The target was the UPF0250 protein PHACT_14415, from Gammaproteobacteria.

Target sequence: MPATPEQQAPKIAFPCRYPVKVMGEAADGFEQDVLAIFQRHAPATSVDDMAARPSAKGNYLALTVTIEATGLEQLEALFADLKTLSAVKLVL

Starting nanobody, numbered sequentially along the chain: QLQLVESGGGLVQAGGSLRLSCTASGSAEQMGWFRQGPGKEREFVAVISVSDGFTYYVDSVKGRFTISRDNAKNTLYLQMNSLKSEDTAVYYCAAMTEGRPFFGYWGKGTRVTVSS

Backbone model:
């Protein structure tokens, strides 16, 4: 069988605890907007699952939100929704 | 299929510098560097957004490592300064393309060894 692109990447076994990183502008309401999107896709997610770290200059905020990830389609939908926020620069 | 080829790894003394390169055969939305140290899981190092150049780094390398990209050459760089023994790892170039939530394309890695 021919190899697929997924064979070049680390495999992810679902379900798992997955730390999603969201980097964006440090604007009022950024954390709340991000959390709301996470709760739509991983409803058990709370503010206690989110860690925030500002950039050295304070212009940007890095959020790590750890979720119970249940599958690739969930993560694809989550990433797509996060990228609709104008303040979001990167999602990992 | 997107191909990624790293180079520039080697043996260096603590406090020294190395520059890693990664040539990509096609387009990516984000490109980054990951590393895997002896007996450790692969960890994130740095990422750059291809469209606007936004960068983000793991805390342990901030101020020491600089990620950059030459769009014309489709080449990703990692400048590593003030190297420490804990930076010893195989360094992987990785790319995220549109429509994928993960870095789905990876190079074979380049070994960096930092000796005291």
């Amino acid at each position: 069988m021919p190899a697929t692109p997924e064979q070049q990447a680390p495999k992810i076994a679902f379900p798992c605890r997955y730390p999603v990183k969201v980097m964006g502008e440090a604007a009022d309401g950024f954390e709340q907007d991000v959390l709301a999107i996470f709760q739509r896709h991983a409803p058990a997610t709370s503010v206690d699952d989110m860690a925030a770290r500002p950039s050295a200059k304070g212009n940007y905020l890095a959020l790590t939100v750890t979720i119970e990830a249940t599958g690739l389609e969930q993560l694809e939908a989550l990433f797509a929704d996060l990228k609709t926020l104008s303040a979001v620069k990167l999602v990992l | 299929q997107l191909q990624l080829v790293e180079s520039g790894g080697g043996l260096v003394q603590a406090g020294g510098s190395l520059r890693l390169s990664c040539t990509a055969s096609g387009s990516a939305e984000q490109m980054g560097w990951f590393r895997q140290g002896p007996g450790k899981e692969r960890e994130f190092v740095a990422v750059i957004s291809v469209s606007d150049g936004f960068t983000y780094y793991v805390d342990s390398v901030k101020g020491r490592f600089t990620i950059s990209r030459d769009n014309a050459k489709n080449t990703l760089y990692l400048q590593m300064n003030s190297l420490k023994s804990e930076d010893t790892a195989v360094y992987y170039c990785a790319a995220m393309t549109e429509g994928r939530p993960f870095f789905g394309y990876w190079g074979k890695g380049t070994r960096v060894t930092v000796s005291s």

All structures were predicted, and every effect was computed from the modelled interface rather than measured.

## Mutant 1: positions 96 and 104

Replacing M with R at position 96 and G with S at position 104 was expected to enhance affinity. M96 had only grazed target K83 and V91, whereas R96 packed against K83 despite their shared positive charge. Position 104 remained peripheral. The binder shifted, bringing its F34 and F44 against target L92 and L90, but losing the salt bridge from its E29 to target K83. Neither replacement could be credited alone, and both entered the running best.

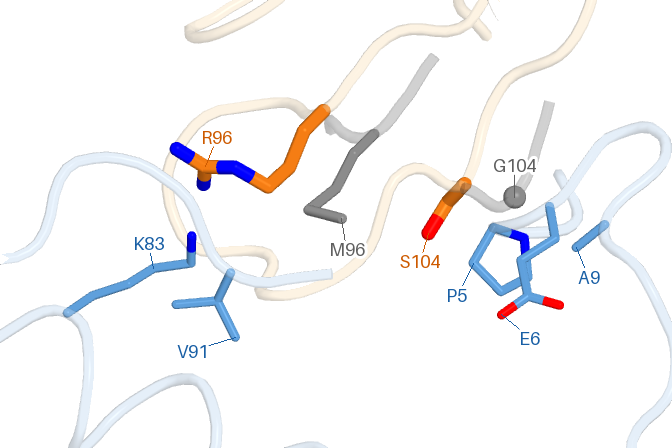
M to R at position 96 and G to S at position 104, with old side chains gray, new ones orange, and target P5, E6, A9, K83 and V91 blue. Here and below, any dashes link polar atoms that lie close in one sampled model; the discussion ignores those that don't recur across predictions.

## Mutant 2: positions 56 and 96

Y to M at position 56, with R to K at position 96, was predicted to reduce affinity. M56 kept the tyrosine's contacts with target M23 and L90 and added L92, while K96 hydrogen-bonded to the backbone of target V91. The pose moved, but these plausible contacts did not explain the decline. The pair was discarded.

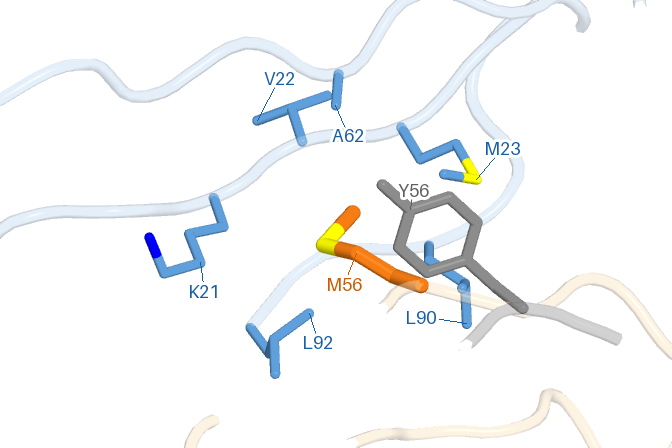
Y to M at position 56, among target K21, M23, A62, L90 and L92.

## Mutant 3: positions 54 and 103

F to M at position 54 and F to V at position 103 were together expected to reduce affinity sharply. F54 had rested on target Y60 and K89, and F103 on target L90 and L92. The mutant could not be placed reliably and was dropped. Losing broad aromatic surfaces may have undermined the packing, although either replacement could have been responsible.

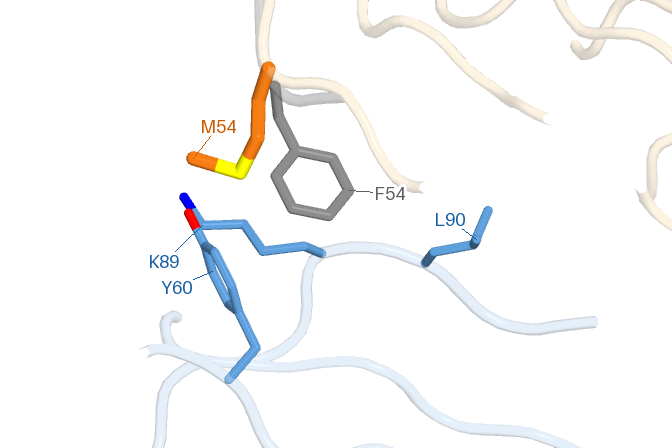
F to M at position 54, laid onto the earlier pose beside target Y60, K89 and L90.

## Mutant 4: position 54

With F to Y at position 54, predicted affinity fell. In a shifted pose, the tyrosine retained target Y60 and K89 and also reached M23 and L90. Its hydroxyl may have been costly to accommodate beside these largely nonpolar side chains, even with the wider contact. F54 was kept.

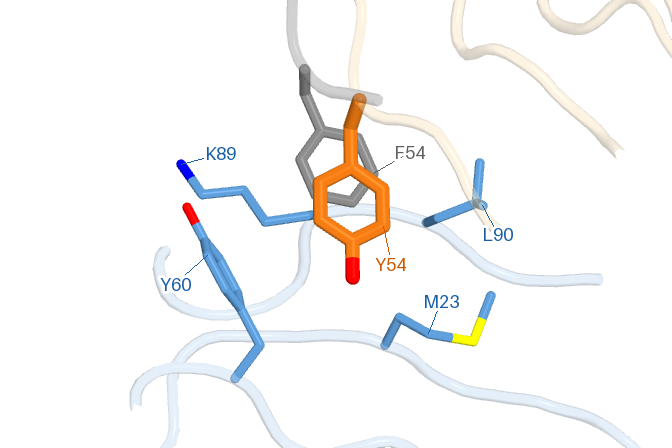
F to Y at position 54, with target M23, Y60, K89 and L90.

## Mutant 5: position 105

The replacement of Y with L at position 105 was expected to reduce affinity. Y105 had lain against target P5, but the leucine found no lasting partner and the binder moved. Aromatic rings often stack well on proline, and leucine probably lacked the necessary reach or flat face. The tyrosine stayed.

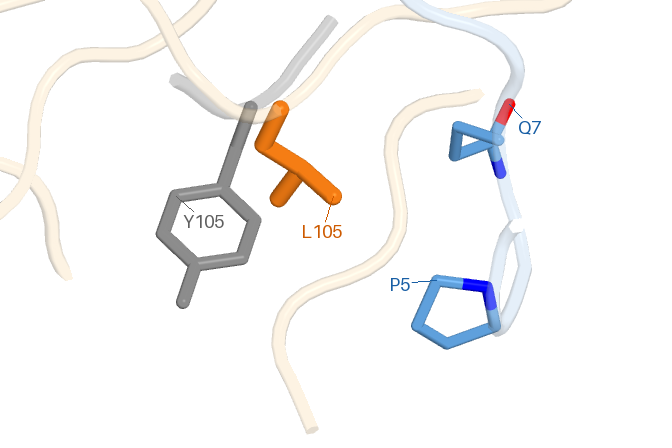
Y to L at position 105, near target P5 and Q7.

## Mutant 6: position 96

R to Y at position 96 lowered the expected affinity. The tyrosine packed against target F79 as well as K83 and removed the pairing of like charges, both apparently favorable changes. The local contacts therefore did not account for the result, which came with a shift in pose. R96 was retained.

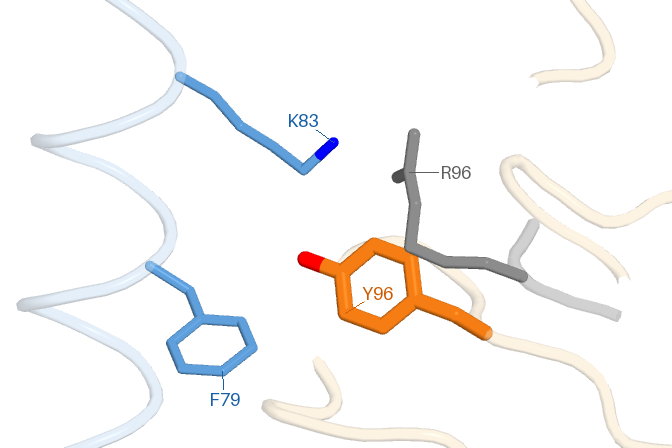
R to Y at position 96, beside target F79 and K83.

## Mutant 7: position 102

Changing F to V at position 102 was predicted to reduce affinity. F102 had engaged target L72, L75, E76 and F79, a mostly hydrophobic helical surface, whereas valine only brushed I12, Y18 and L72. The short, branched side chain seemed unable to fill the space left by the ring, and it was not adopted.

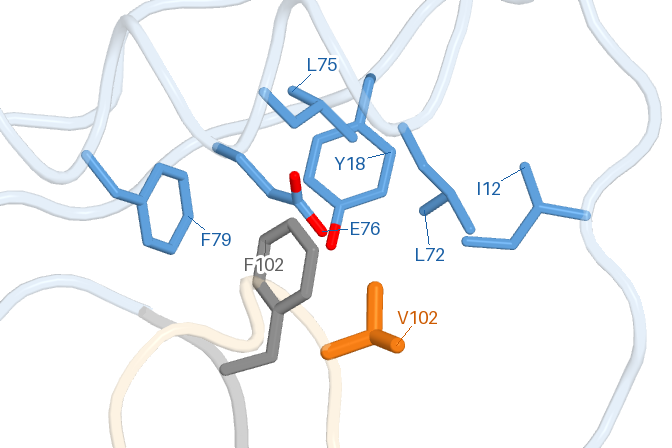
F to V at position 102, among target I12, Y18, L72, L75, E76 and F79.

## Mutant 8: position 101

For P to L at position 101, a large reduction in affinity was expected. P101 had sat against target E76 and F79, and without it no dependable binding arrangement emerged. Leucine is bulkier and lacks proline's restraint on the backbone, so crowding or a looser loop could have contributed. The running best was unchanged.

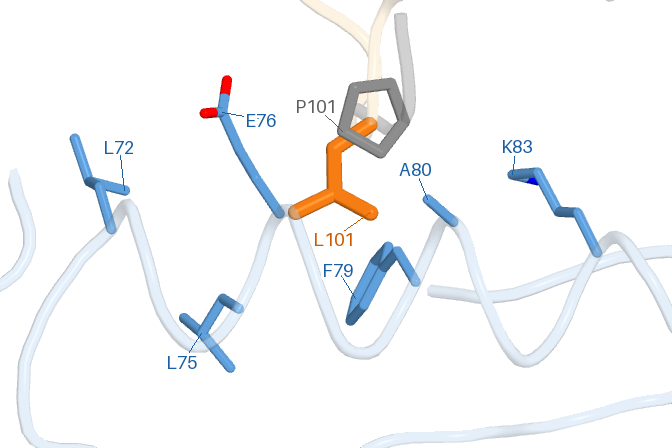
P to L at position 101, overlaid on the earlier pose near target L72, L75, E76 and F79.

## Mutant 9: position 96

R to Q at position 96 was expected to reduce affinity. Glutamine made only glancing contact with target K83, against which arginine had packed. As with tyrosine, removing the positive charge brought no net benefit, suggesting that arginine's long, charged side chain offered something that outweighed any repulsion. It remained in place.

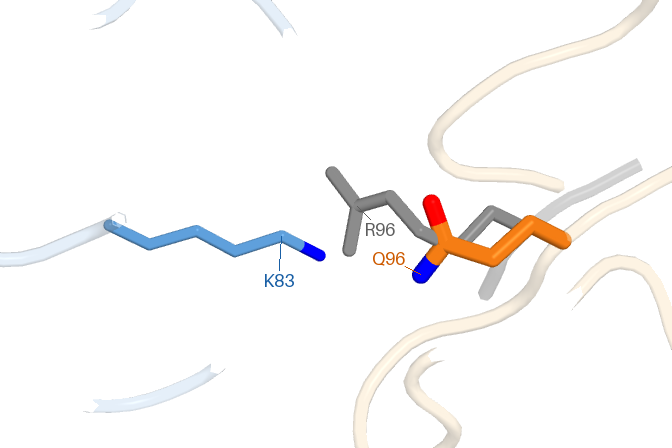
R to Q at position 96, next to target K83.

## Mutant 10: position 54

Replacing F with R at position 54 was predicted to reduce affinity greatly. The ring had packed against target Y60 and K89, while the mutant had no trustworthy pose and was set aside. A positive charge probably suited this site poorly, given the neighboring lysine and the earlier preference for phenylalanine over even tyrosine.

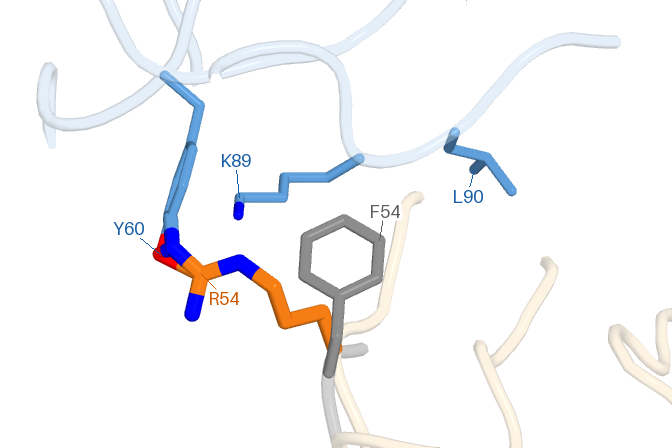
F to R at position 54, with target Y60, K89 and L90.

## Mutant 11: positions 49 and 101

Together, S to T at position 49 and P to A at position 101 reduced the predicted affinity. T49 skimmed target K89 as serine had, and A101 preserved proline's contacts with target E76 and F79. Elsewhere, binder F34 lost target L92 and binder F103 lost target L90. A more flexible loop was one possible cause, but this mutant could not separate the replacements. The pair was not kept.

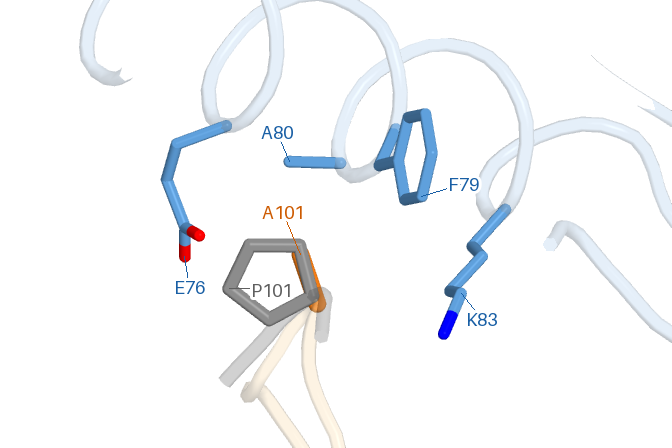
P to A at position 101, against target E76, F79, A80 and K83.

## Mutant 12: position 30

Q to F at position 30 was expected to reduce affinity severely. Q30 had hydrogen-bonded to the backbone of target K89, and the mutant yielded no credible complex. A large nonpolar ring may have fitted badly beside that polar backbone. The running best stood.

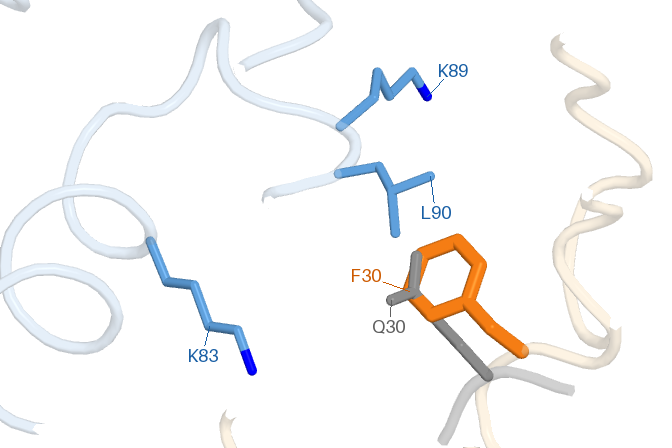
Q to F at position 30, near target K83, K89 and L90.

## Mutant 13: position 30

Q to D at position 30 was expected to enhance affinity. Aspartate gave up the hydrogen bond to target K89 and only lightly touched K83 and L90. As the pose shifted, binder E29 regained its salt bridge with target K83, and binder V47 and F54 met target L92 and L90, respectively, while binder F34, F44 and Y56 each lost a leucine contact. Similar rearrangements had accompanied less favorable mutants, so a likelier explanation was a small, negative side chain near the target's lysines. This mutant became the running best.

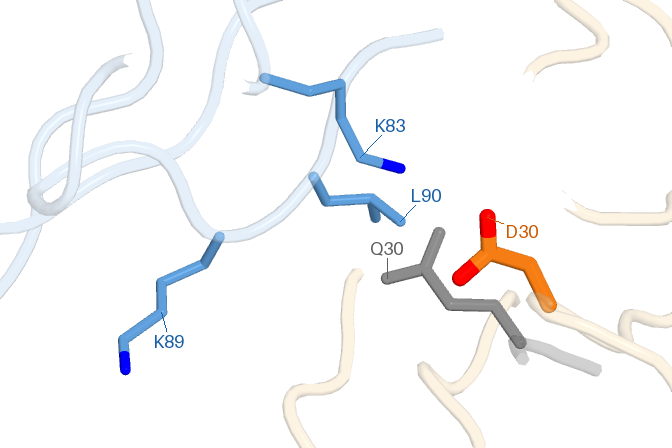
Q to D at position 30, near target K83, K89 and L90.

## Mutant 14: position 105

With Y to K at position 105, expected affinity dropped steeply. In the running best, Y105 now leaned on target Q7, but the lysine mutant could not be positioned with confidence and was rejected. Together with the leucine result, this suggested that the target's N-terminal segment favored an aromatic partner.

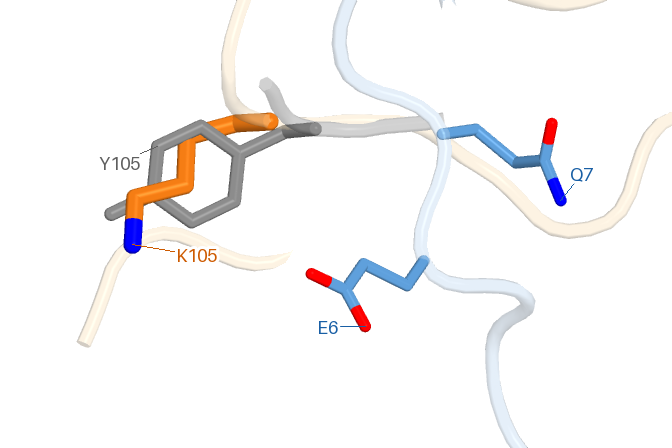
Y to K at position 105, beside target E6 and Q7.

## Mutant 15: positions 102 and 103

Combining F to Y at position 102 with F to I at position 103 was predicted to reduce affinity markedly. F102 had nestled among target P10, I12, Y18, L72 and L75, while F103 just reached target L92. No reliable pose remained. Burying a hydroxyl in that hydrophobic patch may have been costly, though the loss of the ring at 103 could also have mattered. Both phenylalanines were kept.

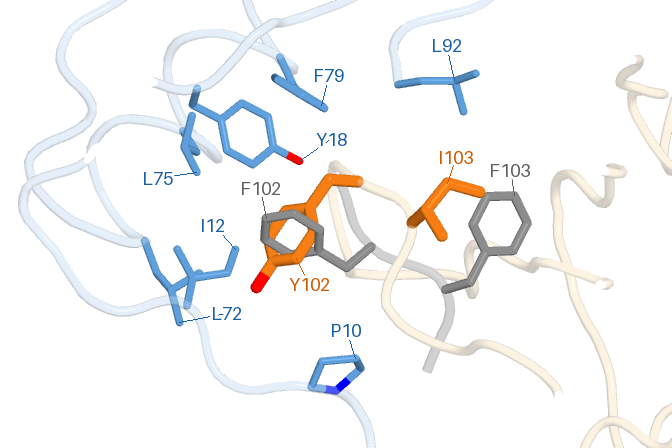
F to Y at position 102 and F to I at position 103, with target P10, I12, Y18, L72, L75 and L92.

## Mutant 16: positions 96 and 100

R to Y at position 96, paired with R to N at position 100, brought a large predicted loss of affinity. R96 had by then formed a hydrogen bond to the backbone of target V91, and R100 a salt bridge with target E76, which neutral asparagine could not reproduce. The mutant's placement was uncertain, and because Y96 had already been unfavorable alone, the loss could not be assigned solely to position 100. Both arginines stayed.

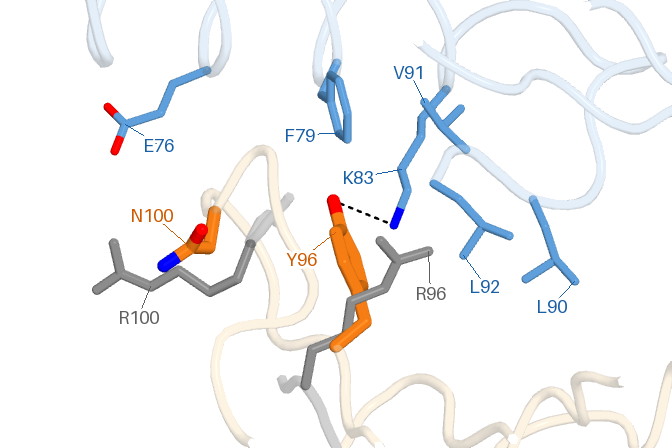
R to Y at position 96 and R to N at position 100, with target E76, F79, K83 and V91.

## Mutant 17: position 49

On its own, S to T at position 49 was expected to enhance affinity. Serine had lacked a consistent partner, whereas threonine made faint contact with target K89 and L90, and binder V47 withdrew from target L90 and L92. The added methyl group may have improved the local fit, but the contacts offered little explanation. The replacement was kept. It also pointed to A101 as the liability in mutant 11, although the two backgrounds differed at position 30.

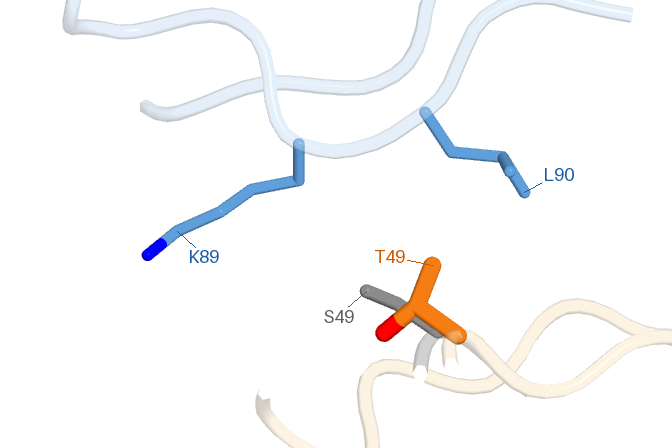
S to T at position 49, beside target K89 and L90.

## What the predictions favored

The best design overall was mutant 17, which carried Q to D at position 30, S to T at position 49, M to R at position 96 and G to S at position 104. Its expected affinity was far above that of the starting nanobody, and its interface was modelled with moderate confidence.

Final sequence: QLQLVESGGGLVQAGGSLRLSCTASGSAEDMGWFRQGPGKEREFVAVITVSDGFTYYVDSVKGRFTISRDNAKNTLYLQMNSLKSEDTAVYYCAARTEGRPFFSYWGKGTRVTVSS

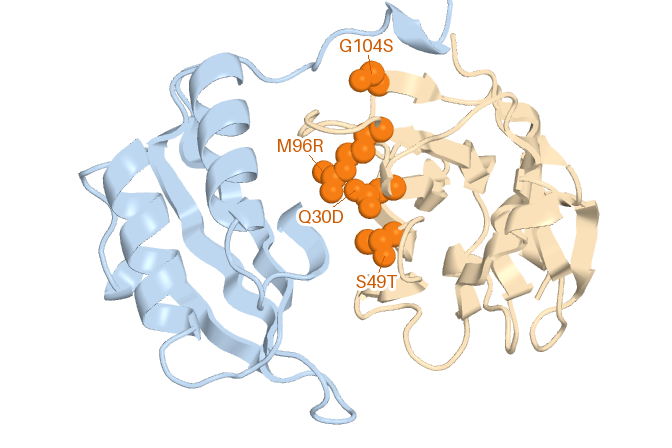
The final complex, with the target pale blue, the binder pale orange and side chains differing from the start as orange spheres.

The predictions favored a binder that covered two hydrophobic surfaces. On the target's strands and adjoining loop, binder F54 and Y56 shared M23 and Y60, while binder F44, Y56 and F103 met L92. On the helical side, binder P101 lay against target L72, E76 and F79, and binder F102 occupied the patch around target I12, Y18 and L75. Single replacements supported phenylalanine at 54 and 102, proline at 101, arginine at 96 and tyrosine at 105. Positions 56, 100, 103 and 104 were changed only in pairs, leaving their preferences less certain.

Around this packing, binder E29, D59 and R100 formed salt bridges with target K83, R53 and E76, respectively, and the margins favored aspartate at binder position 30 and threonine at 49. The predictions disfavored shrinking the aromatic residues, adding polarity at 54, placing a bulky ring at 30 and giving up the proline. They also disfavored the tested replacements of R96, even though it sat close to a like charge.